# A minibinder at an acidic surface of UPF0260 protein CBR65_06545

Let's begin with the starting design, a 72-residue minibinder whose three helices and short strand lie against UPF0260 protein CBR65_06545, from Pseudomonadota.

The target: MAAQVFWRAKTLQEMTPVEWESLCDGCGKCCLHKLEDEDTGDVFYTSVACEYLDHERCQCKAYDHRQMLVPGCVVLTPDSVKDTYWLPDTCAYRLIDEGLPLFDWHPLVSGDPQSVHKAGMSVAGKVVAESAVAEEDLEDYVIRWV

The starting binder: QFERVFRRALARARRARSAEDFLQSLRLLAGRRIVNGAPPPSEEERRRRERSREERERLRERLLRRVLAALQ

A model of the two together, with the target as the first chain:
Amino acid sequence: MAAQVFWRAKTLQEMTPVEWESLCDGCGKCCLHKLEDEDTGDVFYTSVACEYLDHERCQCKAYDHRQMLVPGCVVLTPDSVKDTYWLPDTCAYRLIDEGLPLFDWHPLVSGDPQSVHKAGMSVAGKVVAESAVAEEDLEDYVIRWV
Amino acid sequence: QFERVFRRALARARRARSAEDFLQSLRLLAGRRIVNGAPPPSEEERRRRERSREERERLRERLLRRVLAALQ
Repeated sequence: MAAQVFWRAKTLQEMTPVEWESLCDGCGKCCLHKLEDEDTGDVFYTSVACEYLDHERCQCKAYDHRQMLVPGCVVLTPDSVKDTYWLPDTCAYRLIDEGLPLFDWHPLVSGDPQSVHKAGMSVAGKVVAESAVAEEDLEDYVIRWV
Repeated sequence: QFERVFRRALARARRARSAEDFLQSLRLLAGRRIVNGAPPPSEEERRRRERSREERERLRERLLRRVLAALQ
């Protein structure tokens, strides 16, 4: 008997809150400051992270209060994923919305919550805190490894 | 204000791994929006970008000329 995993069997709208939260691979990329080129619309990530991101665990230190503490923090919903144009190409929410499979290093696939870090796909150890960087200096921190 | 941006552009030119990297950084210095969770640009923001497009182009051209002169 071939049991189908929930992320292949369900649309994002059909998922329970627990299933929804489990889709996050823990990469930490959404907590990076991002710059949009006003002429092209292209989005560039920086190595500058939200001050509430745990740099080693790639977890928000204030997850339950993130919108109060960080007004620009987005909370993804099944309805907002396609409008969240800056999502990384590796983000599970984007992949599933596009009908694509999860990567082998995704924790749901590997069974290892550390596999995103072991595969080098997280921001762990690669970022600087936003408190250390003036907003006008963000262009100096644009990265290519995202 | 221009001199500060010029010094940043010059420092990046000296550190750039390629001409493409430098030109992209120059574009961002002239016109960028921080998108930390923001929705797509509003109609008002799009109009603002349209109105300032020529100014951004002039700034980019001026920065490029000054940087190239400084690297000679």

Nothing here is measured: the structures are computed, and each effect on binding is a prediction drawn from the modelled interface.

The binder's strand and flanking loop residues pair with target K34 through E38, backbone to backbone. Helix 1 points arginines at target E136, D137 and D140, helix 2 lies over target D37 and F44, and helix 3 offers more arginines to target E36, E38 and D39. Every mutation is in the binder, and each mutant is built on the best design so far, our baseline.

## Helices 1 and 2

We start with L23->A/Q24->I/P39->G. L23 has no lasting contact, Q24 hydrogen-bonds to target D37 and rests on F44, and P39 grazes target Y85. Set against the starting design, this mutant is predicted to bind better, and it becomes the baseline.

I24 gives up the hydrogen bond but stays on target F44, a natural partner for a hydrocarbon side chain. A23 makes no steady contact, and G39 brushes target D83 and Y85. Binder E20 also gains a salt bridge to target R144. Better nonpolar packing may help, though the three mutations share the credit.

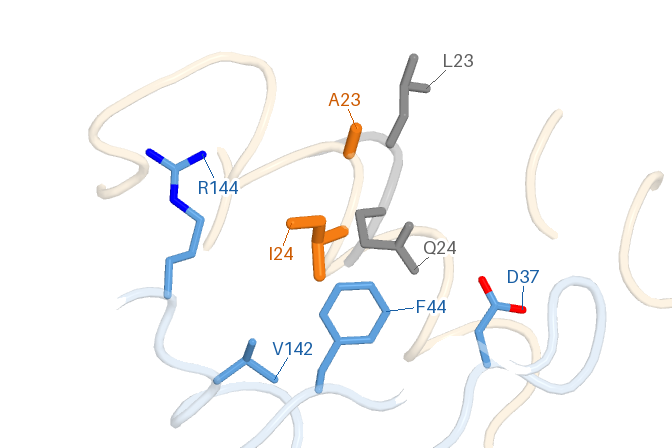
Q24->I and L23->A near target D37, F44, V142 and R144, with old side chains gray, new ones orange and target residues blue. Dashes in these pictures mark polar contacts in a single prediction; only those that persist from model to model count as bonds in the text.

Next is R12->M/S25->F. R12 lies against target D140 and hydrogen-bonds to its backbone, while S25 has no regular partner. The mutant is a stronger predicted binder, so both mutations join the baseline.

M12 keeps the packing on target D140, F25 now covers target E139 and D140, and binder R8 gains a salt bridge to E139. Even acidic residues have carbon atoms to pack against, and the ring plausibly fills space that serine leaves empty.

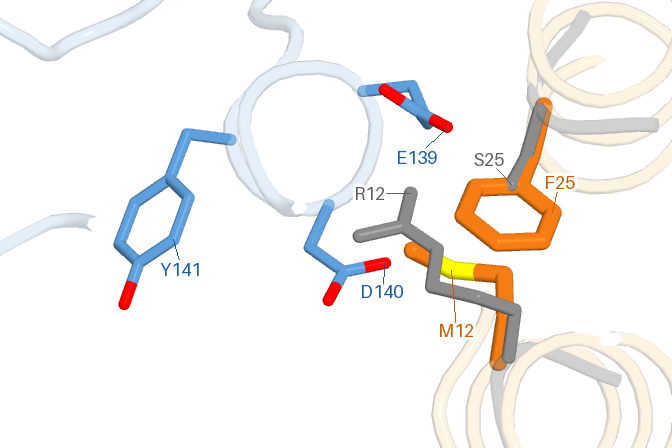
R12->M and S25->F beside target E139, D140 and Y141.

## Helix 3, the strand and the long loop

Now take E20->D/A38->V/R56->L. E20 packs and pairs charges with target R144, A38 nestles against target V74 and T84, and R56 bridges target E38 and D39. Predicted binding after these mutations is much reduced.

D20 keeps its salt bridge without the packing, and V38 keeps the same neighbours, but L56 loses both acids. That lost charge pairing is the most visible suspect, although valine could also crowd the loop.

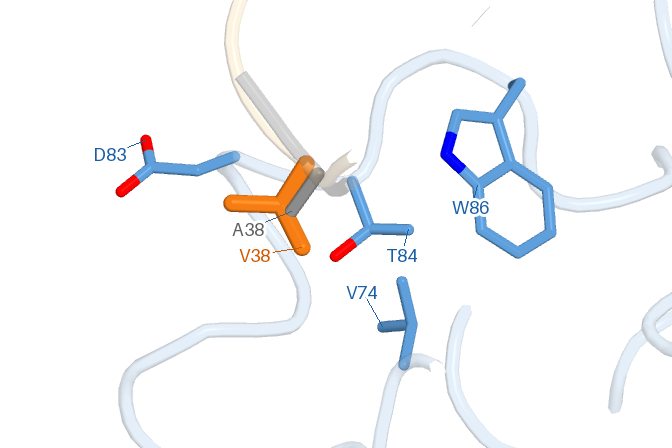
A38->V among target V74, D83, T84 and W86.

In R46->Q/R60->F, we replace one arginine with no steady contact and another, R60, that pairs with target D39. Compared with the baseline, binding is predicted to be about equivalent, so the baseline stays.

Neither new residue holds on to the target. The R60 bridge seems dispensable, perhaps because binder R53 and R56 also reach target D39.

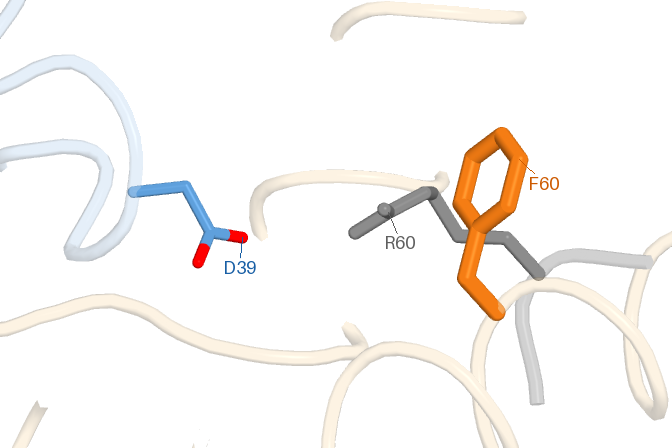
R60->F near target D39.

Then comes A30->V/I34->L. A30 has no stable partner, and I34 packs against target L35, E135 and L138. This mutant is expected to bind about as well as the baseline.

V30 adds no contact, and L34 only skims those residues and target H33 and K34. The site appears to tolerate a differently branched hydrocarbon.

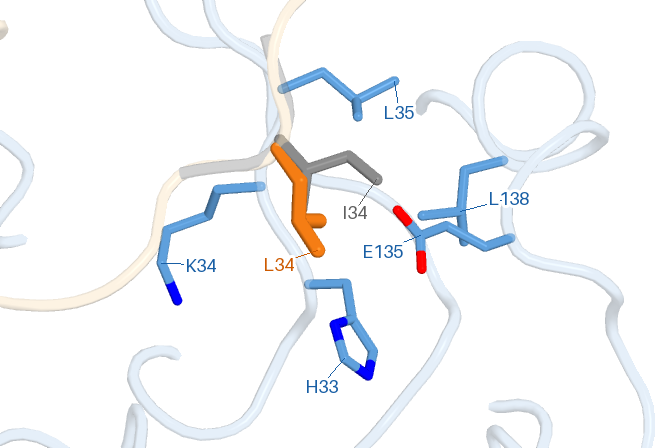
I34->L among target H33, K34, L35, E135 and L138.

Consider R15->L/V35->S. R15 grazes target D140, while V35 pairs its backbone with target K34 and packs on K34, L35 and W86. Modelled binding here falls sharply.

L15 loses its faint contact. S35 keeps the backbone pairing but lets go of target L35 and W86, and binder A38 comes off target V74 and T84. Serine is probably too small and polar to seat this loop.

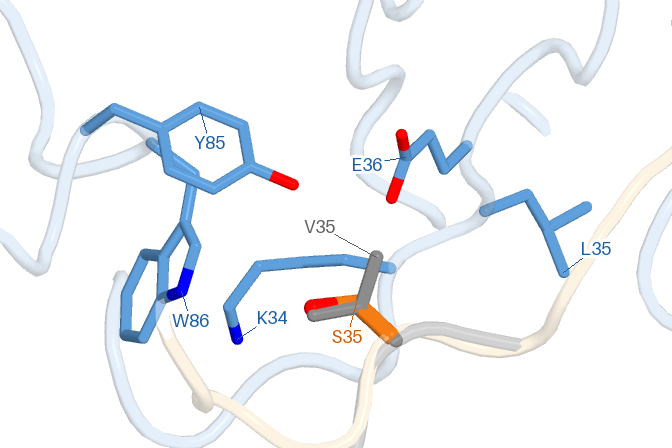
V35->S beside target K34, L35, E36, Y85 and W86.

With V5->M/A19->I/I34->L, we change two residues without steady contacts, plus the isoleucine on target L35, E135 and L138. Against the baseline, the prediction is roughly a tie.

M5 and I19 find no partners, and L34 packs only on target E135. Extra hydrophobic bulk that never reaches the target seems to buy nothing.

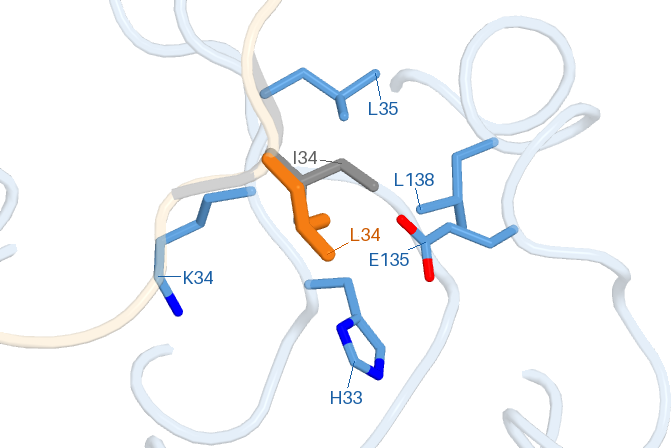
I34->L with target H33, K34, L35, E135 and L138.

I34->L/R46->Q/R60->F combines familiar mutations, at the packing isoleucine, the unengaged arginine and the arginine on target D39. The result is predicted to be an equally effective binder, more or less.

L34 touches its neighbours lightly, and Q46 and F60 make no lasting contact. Changes tolerated separately appear tolerated together, with no benefit to carry forward.

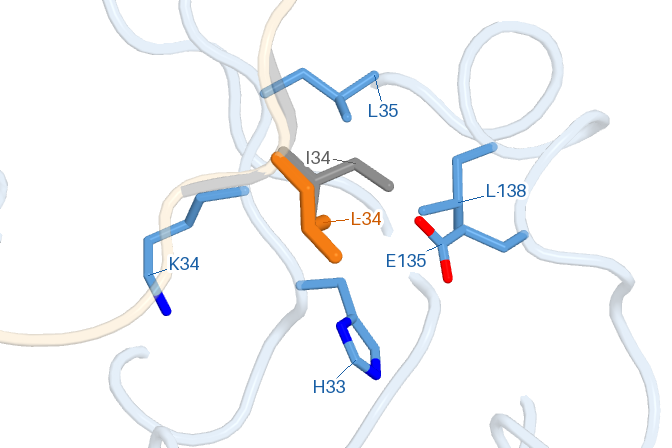
I34->L facing target H33, K34, L35, E135 and L138.

Now R49->K/R60->I. R49 forms a salt bridge with target E36 and lies along E38, and R60 pairs with target D39. Binding, as computed, is reduced.

K49 packs on target E38 and hydrogen-bonds to its backbone, but no longer bridges E36. I60 has no partner. Since losing the R60 bridge is tolerated in earlier mutants, position 49 is the likelier cause: lysine keeps the charge but lacks arginine's reach and broad hydrogen-bonding tip.

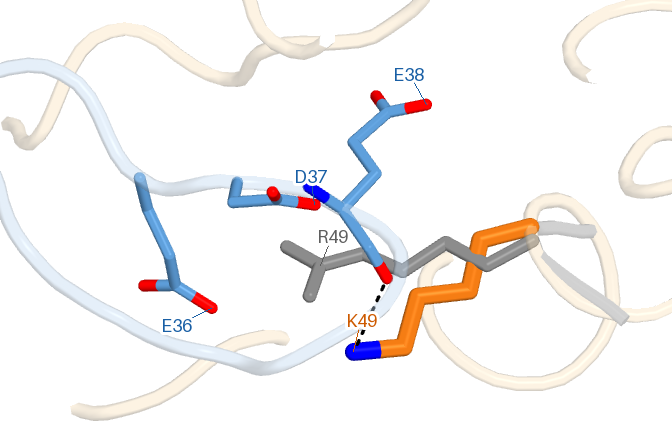
R49->K beside target E36, D37 and E38.

In L29->N/G37->S, the leucine just brushes target E139, and the glycine's backbone hydrogen-bonds to target W86. Set beside the baseline, the mutant is predicted to bind worse.

N29 gains a hydrogen bond to target E139 and S37 keeps the bond to W86, but binder A38 slips off target V74. The loop may need glycine's flexibility, though the contacts explain little.

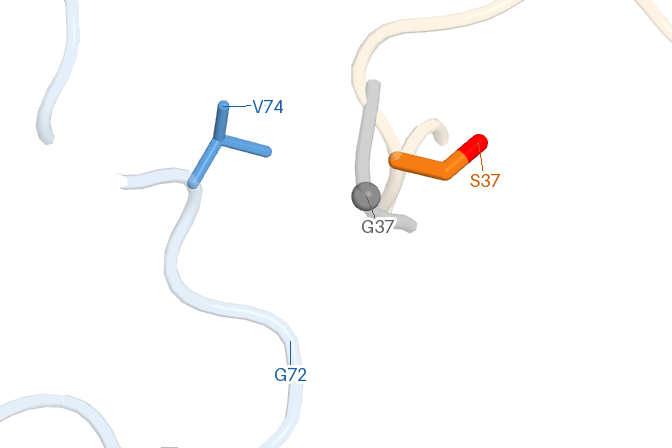
G37->S near target G72 and V74.

## Around target E139 and W86

Next we have F25->E/L29->F/R48->Y. F25 covers target E139 and D140, L29 grazes E139, and R48 pairs with target E38. This mutant is a weaker predicted binder.

F29 packs on target E139, but Y48 loses its partner and E25 puts negative charge beside target D140. Binder R8 also loses its bridges to E139 and D140. Replacing a packed ring with a repelling charge is a plausible cause.

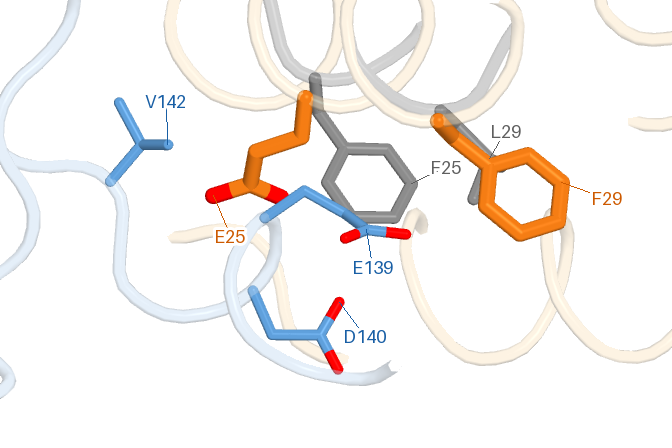
F25->E and L29->F beside target E139, D140 and V142.

V35->F/A38->L enlarges two loop residues: the valine on target K34, L35 and W86, and the alanine on target V74 and T84. Predicted binding is greatly reduced.

F35 trades target L35 for E36 and V43, while L38 moves to target C31, C50 and C73. Binder G37 loses its hydrogen bond to target W86. Despite the new contacts, the added bulk seems to push the loop out of its seat.

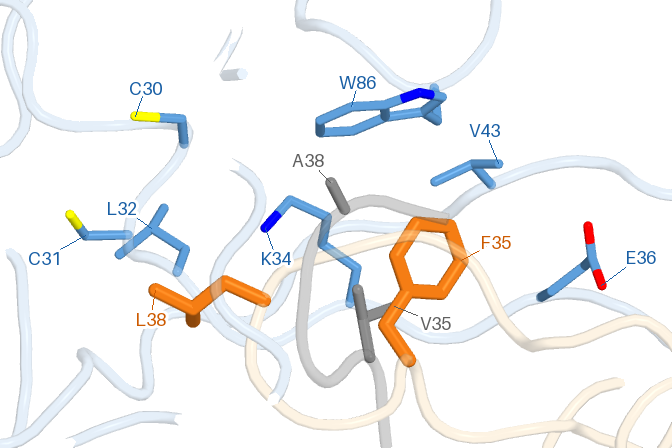
A38->L and V35->F near target C31, K34, E36, V43 and W86, with the old binder laid onto the new pose.

Take R8->F/L29->F/R33->A. R8 bridges target E139 and D140 and bonds to the E136 backbone, and L29 brushes target E139. R33 binds target E36 through both backbone and side chain, and hydrogen-bonds to Y85. Compared with the baseline, binding is predicted to be about the same.

F8 and F29 pack on target D140 and E139 respectively, and A33 keeps the backbone pairing. Binder R4 picks up target D137 and D140. These gains may offset the lost salt bridges, and the strand apparently needs its backbone here more than its side chain.

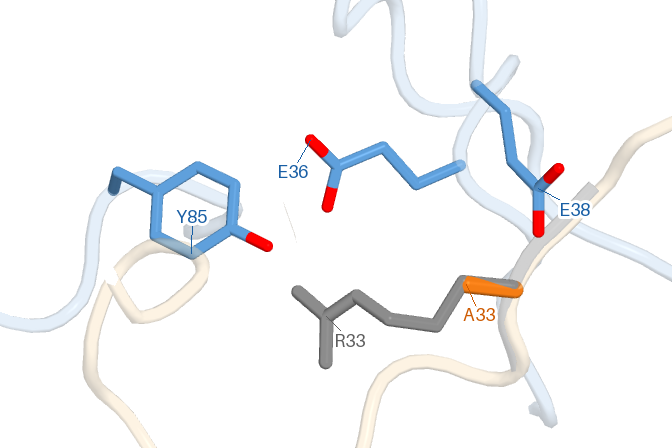
R33->A beside target E36, E38 and Y85.

## The target's R144 and its acidic patches

D21->S/R49->H alters two salt bridges, from D21 to target R144 and from R49 to target E36. The mutant is expected to bind more weakly than the baseline.

S21 hydrogen-bonds to target R144, and H49 bonds to and packs on target E38 and D39. Mostly neutral side chains seem a poor exchange for charge pairs, though we cannot divide the cost between them.

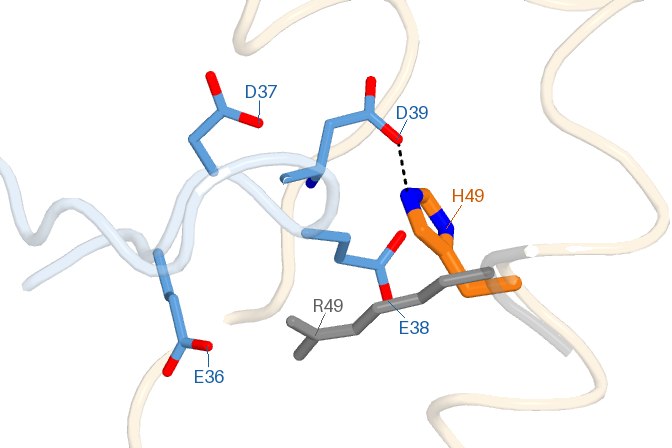
R49->H among target E36, D37, E38 and D39.

Now F25->K/R49->W, replacing the ring on target E139 and D140 and the arginine on target E36 and E38. Modelled binding goes down.

K25 settles on target V142 without pairing with either acid. W49 packs and hydrogen-bonds with target E38 but misses E36, and binder D21 loses target R144. Positive charge near an acidic patch apparently cannot stand in for fit.

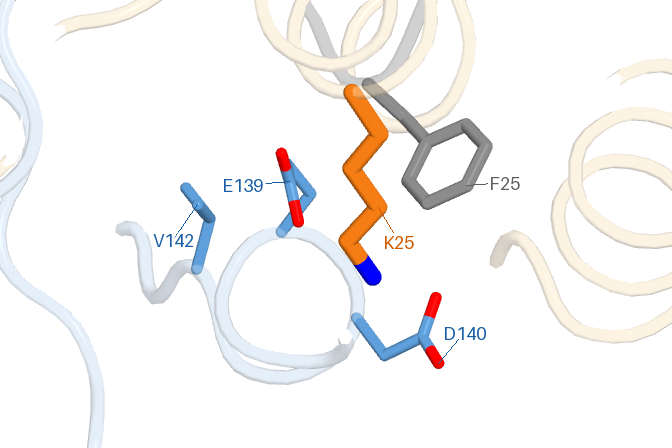
F25->K near target E139, D140 and V142.

In D21->P/L29->S/R56->Q, the old residues pair with target R144, graze target E139, and bridge target E38 and D39, respectively. Against the baseline, predicted binding is far worse.

P21 loses its partner, S29 still only grazes, and Q56 keeps just a hydrogen bond to target E38. Charge pairs vanish on two helices, and proline may also disturb helix 2. Both mutants lacking R56 drop steeply, which points to that arginine without isolating it.

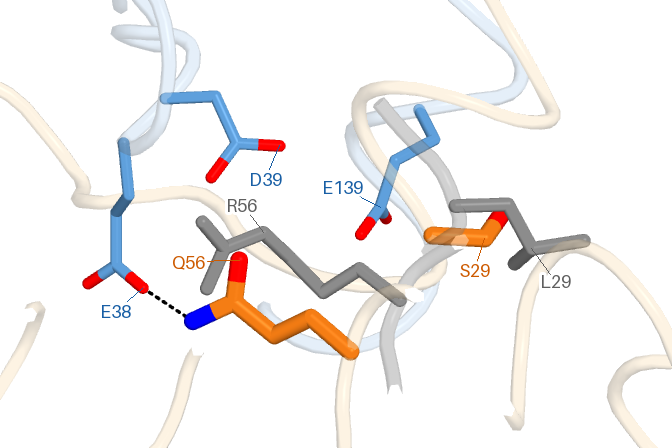
R56->Q and L29->S with target E38, D39 and E139.

Then D21->Q/R32->Y. D21 pairs with target R144. R32 packs on target L35 and E139, forms a salt bridge with E139 and bonds to the E135 backbone. This one is a weaker binder in the prediction.

Q21 finds no steady partner. Y32 retains the packing and hydrogen-bonds to target E139, but lacks the charge and the backbone bond. Again, lost charge pairing is a reasonable explanation.

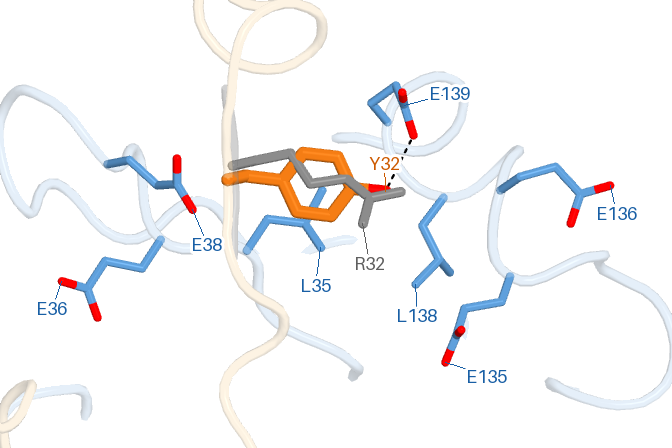
R32->Y among target L35, E135, L138 and E139.

Consider G31->N/P41->K/R49->K. G31 pairs its backbone with target E38, P41 rests on target E36, and R49 bridges E36 while lying along E38. Computed binding drops steeply.

N31 keeps the pairing and adds hydrogen bonds to target D37 and D39, but K41 and K49 both miss E36. Binder G37 and A38 also release target W86, V74 and T84. Glycine and proline may be shaping the strand and loop in ways that extra hydrogen bonds cannot replace.

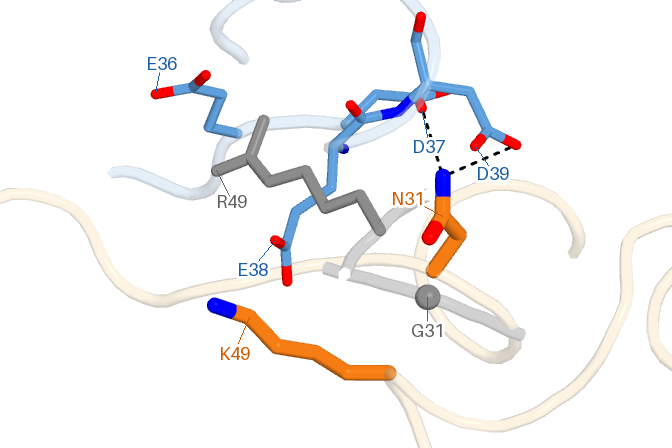
G31->N and R49->K beside target E36, D37, E38 and D39.

R8->Y/E20->F/F25->W puts new aromatic side chains at three sites. R8 engages target E136, E139 and D140, E20 pairs with target R144, and F25 covers target E139 and D140. Measured only by prediction against the baseline, binding is worse.

Y8 and W25 hydrogen-bond to target D140, W25 packs on E139, and F20 rests on target R144 without a salt bridge. An earlier mutant tolerates a ring at position 8, so the lost E20 charge or tryptophan's bulk may matter more.

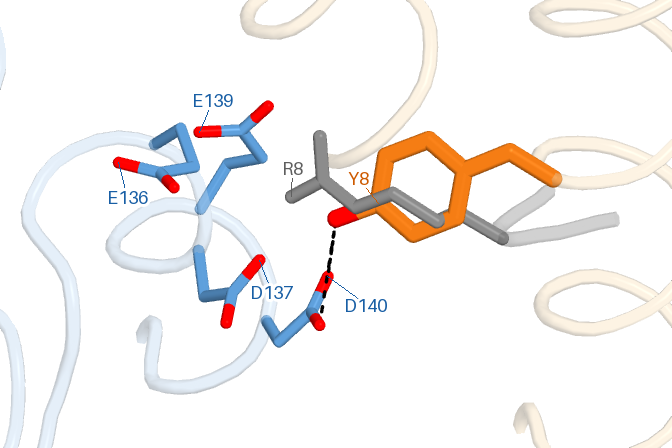
R8->Y near target E136, D137, E139 and D140.

## The whole interface

The best design overall is the second mutant, carrying R12->M/L23->A/Q24->I/S25->F/P39->G. It is predicted to bind far better than the start, with a confidently modelled interface.

Its sequence: QFERVFRRALAMARRARSAEDFAIFLRLLAGRRIVNGAGPPSEEERRRRERSREERERLRERLLRRVLAALQ

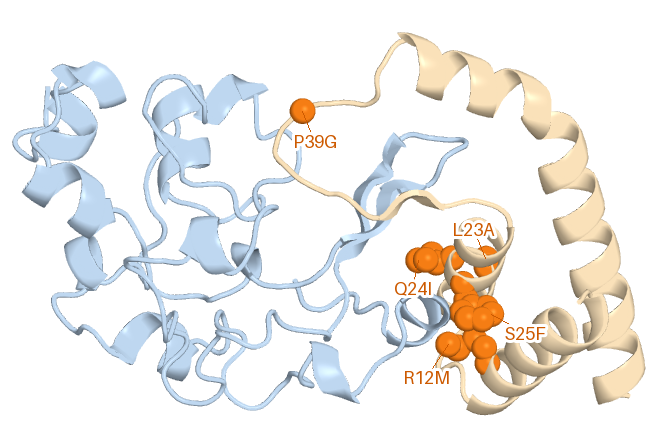
The final complex, with the target pale blue, the binder pale orange and side chains that differ from the start as orange spheres.

So what does this target want? Remembering that every mutation comes with others, the predictions favor a backbone-paired strand along target K34 through E38, followed by a closely fitted loop. That means glycine at binder positions 31 and 37, valine at 35 against target W86, alanine at 38 and proline at 41. Position 34 accepts isoleucine or leucine.

They favor nonpolar packing from the helices, with I24 on target F44, M12 on target D140, and F25 across target E139 and D140. They also favor well-placed charges: arginine at 32 for target E139, at 49 for E36 and at 56 for E38 and D39, with binder E20 and D21 facing target R144. The arginine side chains at 8, 33 and 60 look more negotiable.

What the predictions argue against is charge at position 25, extra bulk at 35 and 38, a small polar residue at 35, and trading the central salt bridges for neutral hydrogen bonds.